Target, a DUF5615 domain-containing protein from Bacteria: MKTLRYLADLHISPLTCELLREAGYFVVRVSDVLCPAASDEEILRYARKHQMIIITQDLDFSALLAITNASQPSVITLRLAIPHPHSVAKILCQVLPGVEPDLVRGAIISVTEDKVKVRTLPVH
Starting binder, the first reference: GHFNNLSIERDDDDDDDDFFAFIGFAKEVARRALERGADGSIASLLKIIKAARRVFERYWRRRRRQ

Every structure here was computed, and each change in binding was predicted rather than measured.

The first variant combined two loop mutations, F3V and D12S. In the reference, F3 packed against the target's I91 and E113 and made a backbone hydrogen bond to Q94, while the backbone of D12 bonded to R119. In terms of binding the target, F3V with D12S presumably made the binder on par with the reference, which stayed as it was. V3 touched only Q94, and S12 kept the backbone bond to R119. A backbone bond need not depend on the side chain, which may be why D12S was tolerated.

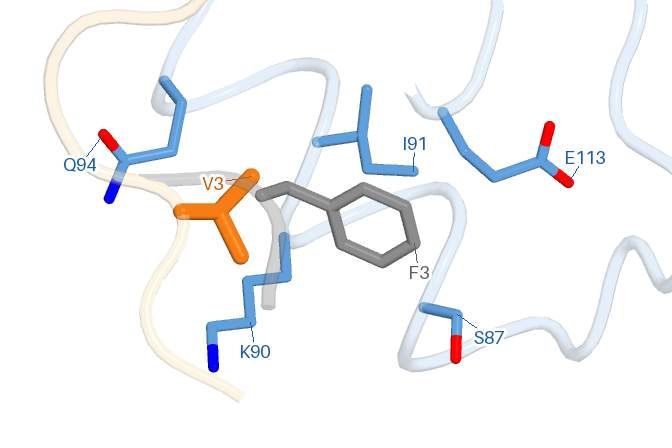
Close-up of F3V, with the old side chain gray, the new one orange, and the target's S87, K90, I91, Q94 and E113 blue. Each close-up shows one of several predicted models, with close polar atoms joined by dashes; the text goes by what most predictions agree on, which may be fewer bonds.

Next came D18Y on the binder's first helix and L46F on its second. D18 only grazed the target's R79; L46 packed against D40, E41 and L64. Once both mutations were made, the binder was predicted to grip the target more tightly than the reference did, so Y18 and F46 were carried forward. Y18 now lay against L59, and F46 reached L44, D60 and F61 as well as the old contacts. The larger, nonpolar ring at 46 probably helped by covering more of the target, though the two mutations were not separated.

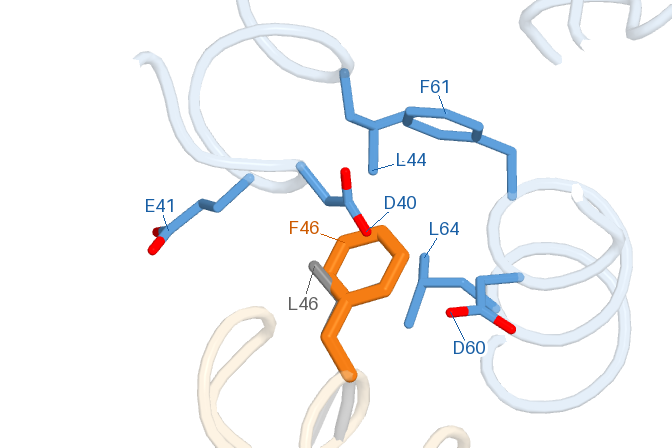
Close-up of L46F, with the target's D40, E41, L44, D60, F61 and L64.

The following variant joined D13E, in a loop, to L45F, on the second helix. D13 had little more than a glancing contact with the target's R119, while L45 packed on L64 and I67. Note: D13E with L45F was expected to leave the complex with the target unchanged, and the reference was kept. E13 stayed at the edge of R119, and F45 added T68 to its old contacts. Both swaps preserved the character of the side chain, acidic for acidic and nonpolar for nonpolar, which may explain the small effect.

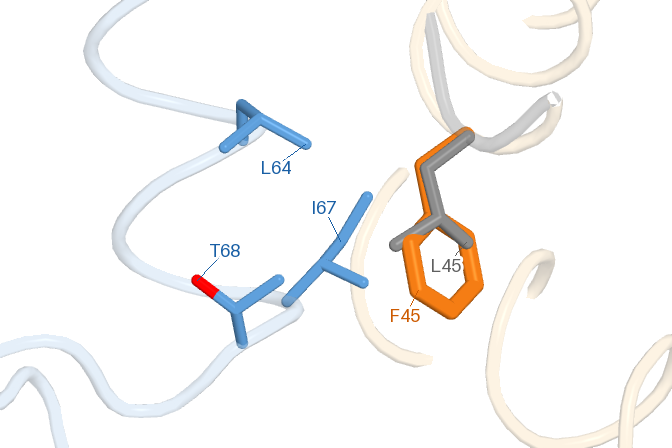
Close-up of L45F, with the target's L64, I67 and T68.

I8M and A26Y were then made together. I8, on the binder's strand, packed on the target's G98, V99 and V116; A26, on the first helix, lay close to A63 and I67 with little contact. The I8M and A26Y variant looked like a much worse binder than the reference in the predictions, and neither mutation was kept. M8 held only V99, while Y26 packed on A63 and I67. Tyrosine is far bulkier than alanine, so crowding at 26 is one possible cause, but the pair leaves it unproven.

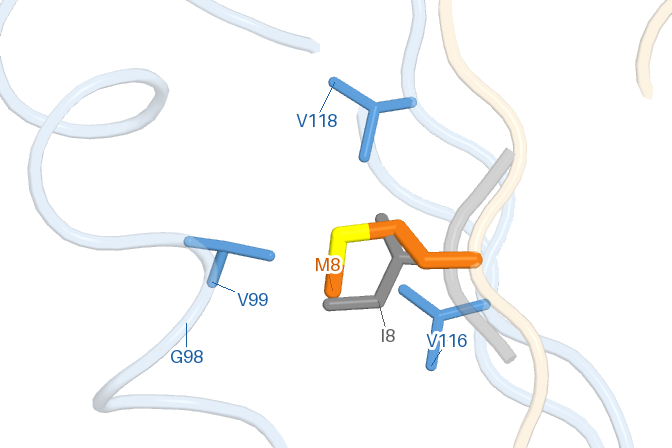
Close-up of I8M, with the target's G98, V99, V116 and V118.

Another pair was F19R, on the first helix, and F46Y, on the second. F19 packed on the target's L59, S62, T77, R79 and S110, and F46 covered D40, E41, L44, D60, F61 and L64. In terms of binding the target, this pair presumably made the binder far inferior to the reference, which did not change. R19 kept L59, R79 and S110, with a new hydrogen bond to S110. Y46 bonded to D60 but packed only on D40 and D60. Placing a positive charge beside the target's own R79 was probably unfavorable, and the lost contacts at 46 may have added to the harm.

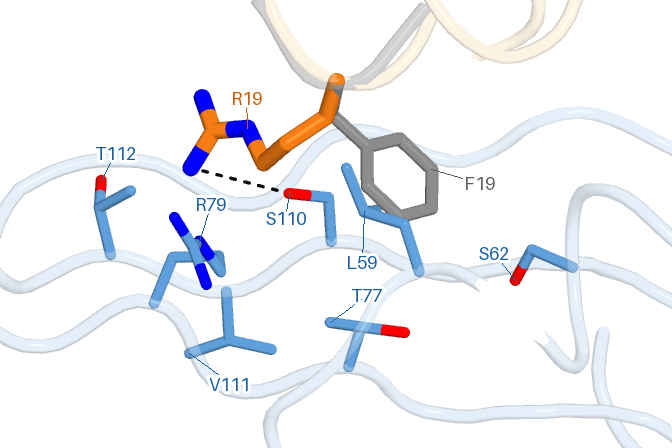
Close-up of F19R, with the target's L59, S62, T77, R79, S110, V111 and T112.

Two isoleucines became phenylalanine in the next variant: I8F on the strand and I49F on the second helix. I8 packed on the target's G98, V99 and V116, and I49 on D60, A63, L64 and I67. Once both were replaced, the binder was predicted to grip the target much more loosely than the reference did, and the reference stood. Yet F8 kept its contacts and added V95, and F49 kept all of its own. The contacts therefore do not explain the drop; the larger ring at 49 may simply have fitted poorly.

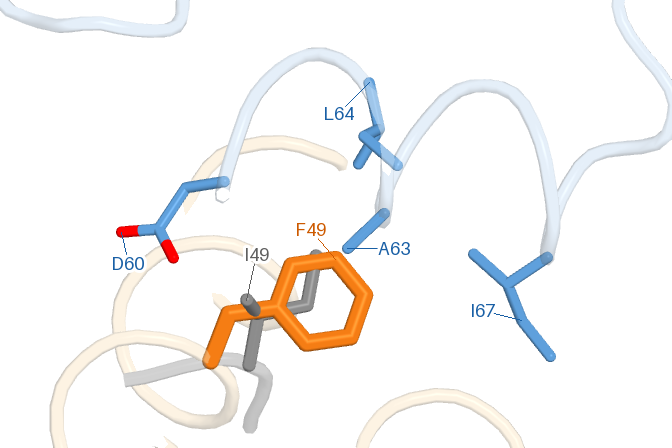
Close-up of I49F, with the target's D60, A63, L64 and I67.

S7Y and R10Y placed two tyrosines near the strand. S7 paired backbone to backbone with the target's V116. R10 formed a salt bridge with D102, bonded to the backbone of G98 and packed on V118. Note: S7Y with R10Y was expected to leave the complex with the target unchanged, and the reference remained in place. Y7 kept the backbone pairing, while Y10 replaced the salt bridge with a hydrogen bond to D102 and still packed on V118. Tyrosine is polar as well as aromatic, so it could plausibly stand in for part of what arginine did.

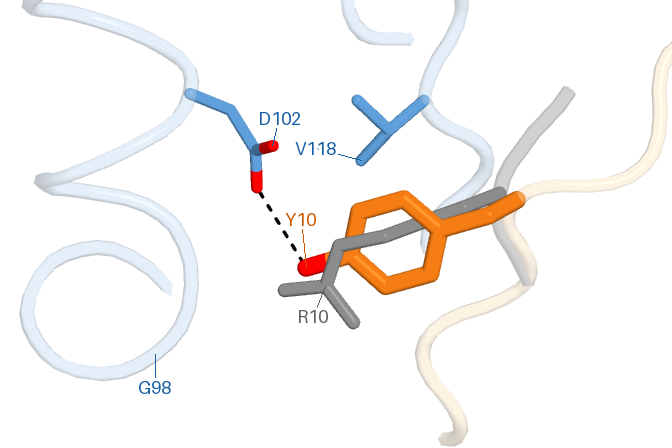
Close-up of R10Y, with the target's G98, D102 and V118.

I8D put an acid on the strand, and K50Q removed a charge from the second helix. I8 had its contacts with the target's G98, V99 and V116; K50 formed salt bridges with D40 and D60. The I8D and K50Q variant looked like neither a better nor a worse binder than the reference by prediction, so nothing was carried forward. D8 had no lasting contact with the target, and Q50 merely skimmed D40 and D60. The backbone pairing of S7 with V116 was lost too. The contacts do not show why so much could go at so little predicted cost.

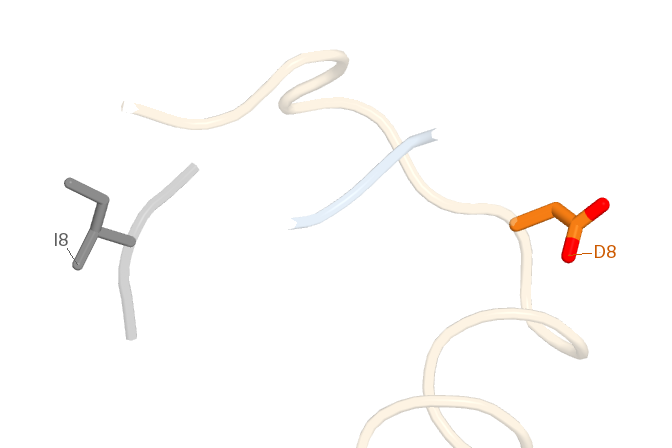
Close-up of I8D, with the old binder laid onto the new pose and no target residue close enough to be drawn.

I8L was tried with A43V, on the second helix. I8 again began with G98, V99 and V116 of the target, while A43 came near E41 without packing on it. In terms of binding the target, I8L with A43V presumably made the binder on par with the reference, which was retained. L8 packed on V116 alone, and V43 now packed on E41. Leucine and isoleucine are similar in size and equally nonpolar, which fits a small effect.

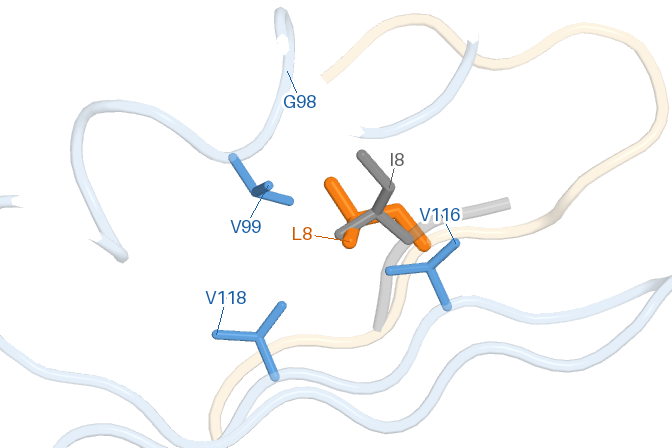
Close-up of I8L, with the target's G98, V99, V116 and V118.

L6N, in a loop, accompanied E9W, on the strand. L6 packed on the target's D114 and V116. E9 packed on K117 and paired backbone to backbone with V116 and V118. Once these were changed, the binder was predicted to grip the target about as tightly as the reference did, and the reference was unaltered. N6 lost its steady contacts, but W9 kept both backbone pairings and its packing on K117. Nearby, F3 gained V95, D114 and K115, which may have made up for the loss at 6.

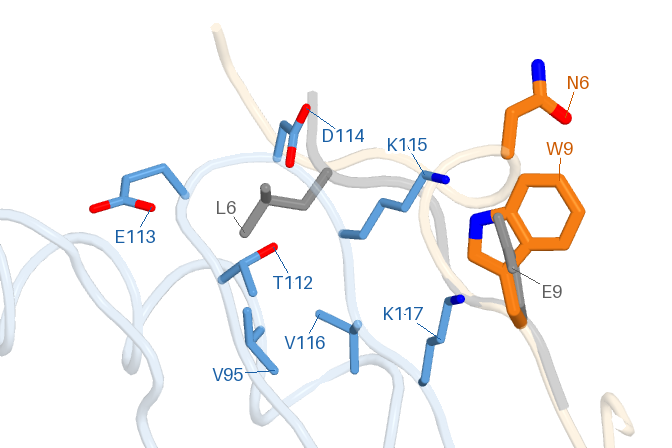
Close-up of E9W and L6N, with the target's V95, T112, E113, D114, K115, V116 and K117.

D12V, in the loop after the strand, was paired with F20D, on the first helix. D12 used its backbone to bond to the target's R119, and F20 packed on I108, K117 and R119. Note: D12V with F20D was expected to strengthen the complex with the target, and both mutations joined the reference. V12 made its backbone bond to K117 instead, while D20 formed salt bridges with K117 and R119. An acid opposite two positive charges is a likely reason for the gain, although D12V came with it and its share is unknown.

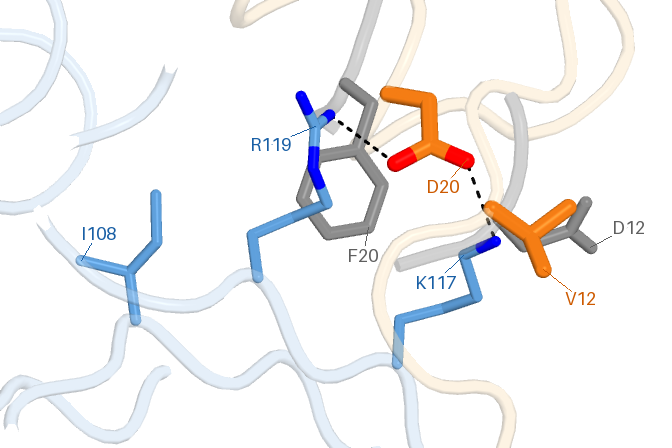
Close-up of F20D and D12V, with the target's I108, K117 and R119.

Against this updated reference, R10E reversed a charge on the strand and K27N shortened a side chain on the first helix. R10 held the target's D102 by a salt bridge, bonded to the backbone of G98 and packed on V118; K27 packed on A66 and I67 and bonded to the backbone of H124. The R10E and K27N variant looked like a worse binder than the reference by prediction, and was set aside. E10 had no steady contact, and N27 kept only I67. Glutamate would tend to be repelled by the like-charged D102, but the loss at 27 could equally have mattered.

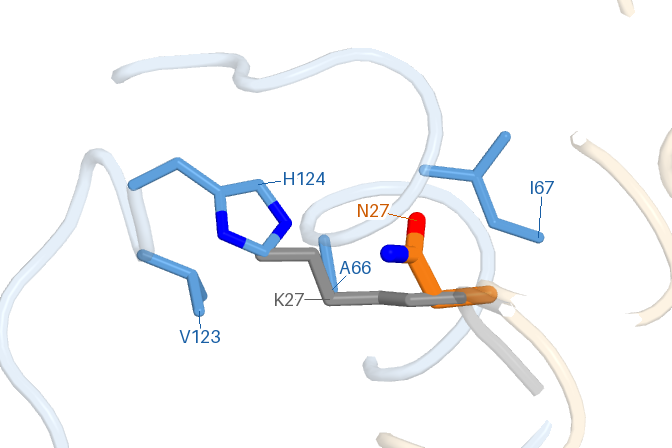
Close-up of K27N, with the target's A66, I67, V123 and H124.

F3I, near the start of the binder, came with F46H, on the second helix. F3 now only brushed the target's Q94, whereas F46 packed on D40, E41, L44, D60, F61 and L64. In terms of binding the target, F3I with F46H presumably made the binder inferior to the reference, which was kept. I3 touched Q94 as lightly as before. H46 gained hydrogen bonds to D40 and D60 but lost E41, L44 and F61. Histidine is more polar than phenylalanine and probably suited the nonpolar part of this patch less well.

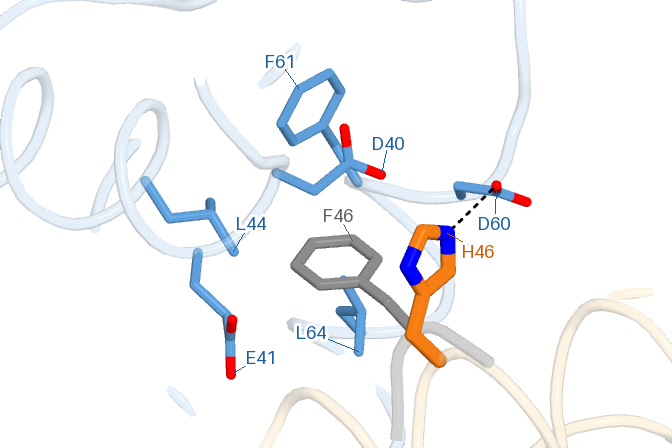
Close-up of F46H, with the target's D40, E41, L44, D60, F61 and L64.

A26D and F46I altered both helices. A26 sat beside the target's A63 and I67 with slight contact, and F46 had its full set of six neighbors. Once the two were made, the binder was predicted to grip the target much more loosely than the reference did, and neither was adopted. D26 packed on A63, while I46 kept only E41 and L64. A charged group against nonpolar A63 was probably unwelcome, and the reduced coverage at 46 may also have counted.

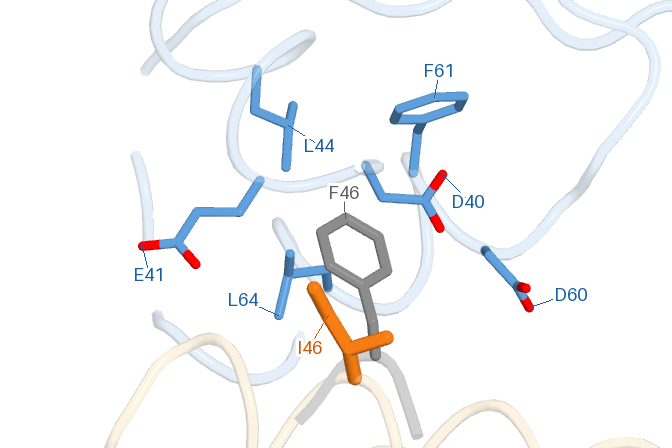
Close-up of F46I, with the target's D40, E41, L44, D60, F61 and L64.

I8Y, on the strand, was combined with I49H, on the second helix. I8 now packed only on the target's V116; I49 packed on D60, A63, L64 and I67. Note: I8Y with I49H was expected to weaken the complex with the target, so the reference held. Y8 gained V99. H49 bonded to D60 but gave up its packing on L64, and neighboring L45 lost L64 as well. A polar ring among nonpolar A63, L64 and I67 is a plausible cause.

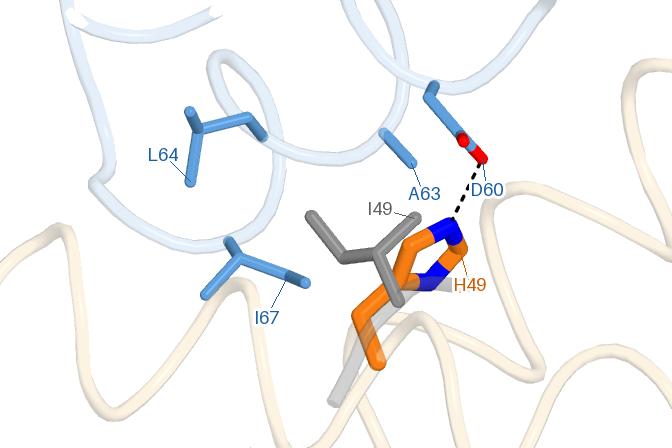
Close-up of I49H, with the target's D60, A63, L64 and I67.

F19W enlarged an aromatic side chain on the first helix, and K50E reversed a charge on the second. F19 packed on the target's L59, I108, S110, K117 and R119, while K50 made salt bridges with D40 and D60. The F19W and K50E variant looked like neither a better nor a worse binder than the reference by prediction, and the reference was left alone. W19 kept every contact, added S62 and I109, and formed a hydrogen bond to S62. E50 hardly met D60, as expected between two acids. Gains at 19 may have balanced losses at 50, but the contacts do not settle it.

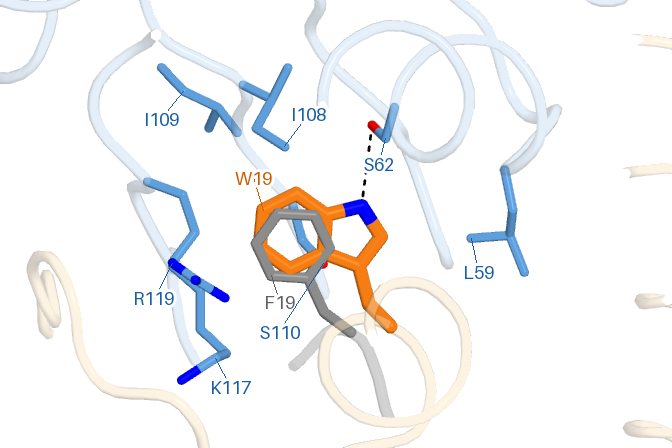
Close-up of F19W, with the target's L59, S62, I108, I109, S110, K117 and R119.

A26E and I49M were made on facing parts of the two helices' contact with the target. A26 lay near A63 and I67, and I49 packed on D60, A63, L64 and I67. In terms of binding the target, A26E with I49M presumably made the binder inferior to the reference, which was not replaced. E26 packed on A63, and M49 kept all four contacts. The charge placed beside nonpolar A63 is the likelier culprit, though the pair cannot prove it.

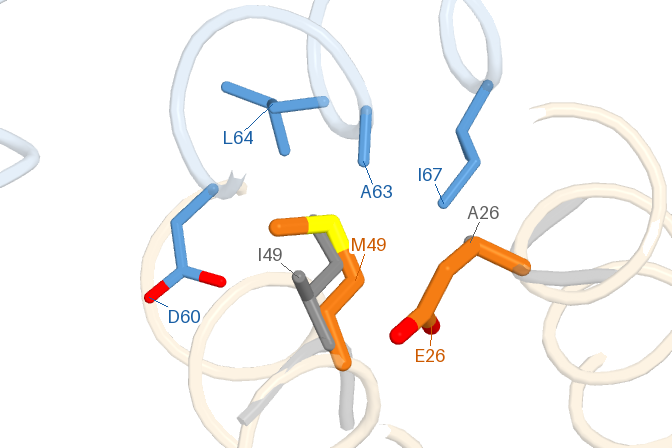
Close-up of I49M and A26E, with the target's D60, A63, L64 and I67.

S7I, in the loop before the strand, was made with F46M. S7 paired with the backbone of the target's V116, and F46 packed on D40, E41, L44, D60, F61 and L64. Once both were in place, the binder was predicted to grip the target about as tightly as the reference did, so the reference carried on. I7 kept its backbone pairing. M46 held D40, D60 and L64 but lost the other three. Methionine is nonpolar, like phenylalanine, which may be why it was tolerated.

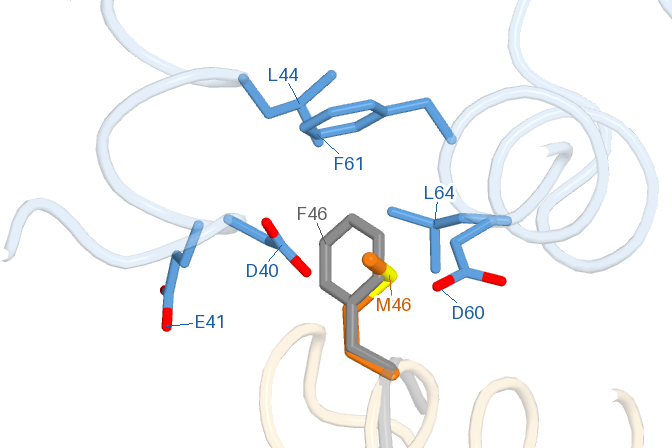
Close-up of F46M, with the target's D40, E41, L44, D60, F61 and L64.

F46W and I49P changed two neighboring positions on the second helix. F46 touched the same six target residues, and I49 packed on D60, A63, L64 and I67. Note: F46W with I49P was expected to weaken the complex with the target greatly, and neither mutation was carried forward. W46 kept D40, F61 and L64, and P49 kept all four contacts. Proline tends to disrupt helices, so I49P may have disturbed the surface that carries both side chains; the effect of F46W alone remains unknown.

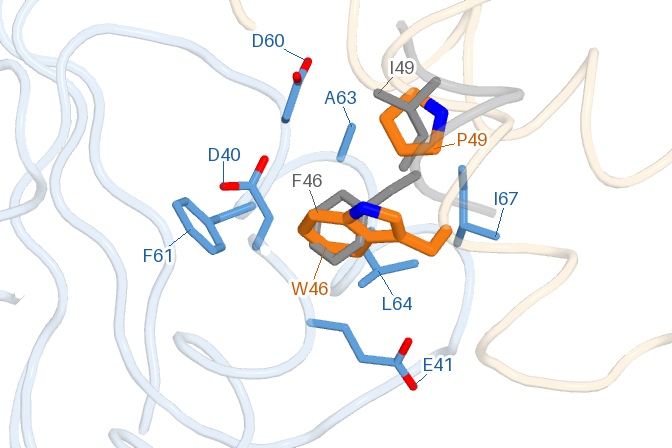
Close-up of F46W and I49P, with the target's D40, E41, D60, F61, A63, L64 and I67.

The overall best was therefore the starting design with D12V, D18Y, F20D and L46F, predicted to bind far better than the start.
Final binder: GHFNNLSIERDVDDDDDYFDAFIGFAKEVARRALERGADGSIASLFKIIKAARRVFERYWRRRRRQ

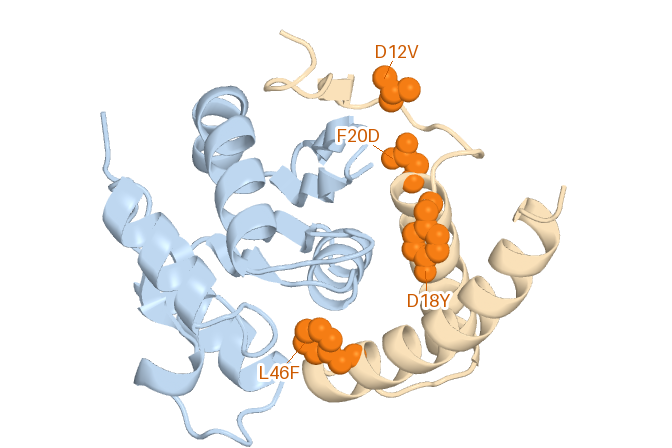
The whole final complex, with the target pale blue, the binder pale orange, and the side chains that differ from the start shown as orange spheres.

The predictions favored a binder whose second helix set nonpolar side chains against the target's D40 to L44 and D60 to I67. At 46, phenylalanine did best and methionine held level; tyrosine, histidine, isoleucine and tryptophan all came with losses, each alongside another mutation. At 49, isoleucine was the safest choice, since phenylalanine, histidine, methionine and proline all appeared in weaker variants, though never alone. At 45, leucine and phenylalanine both seemed acceptable.

On the first helix, the predictions favored a small, uncharged residue at 26, where tyrosine, aspartate and glutamate all accompanied losses. They favored a large aromatic at 19, with phenylalanine and tryptophan level and arginine in a much weaker pair. An acid at 20 suited the target's K117 and R119, while lysine at 27 is worth keeping, with less certainty.

Along the strand, backbone pairing with V116 and V118 accommodated varied side chains at 7 and 9. At 10, arginine or tyrosine suited D102, while an acid is best avoided. Position 8 tolerated leucine and even aspartate, so its side chain seemed less important. The salt bridges from K50 also looked dispensable, as glutamine and glutamate there both left predicted binding level.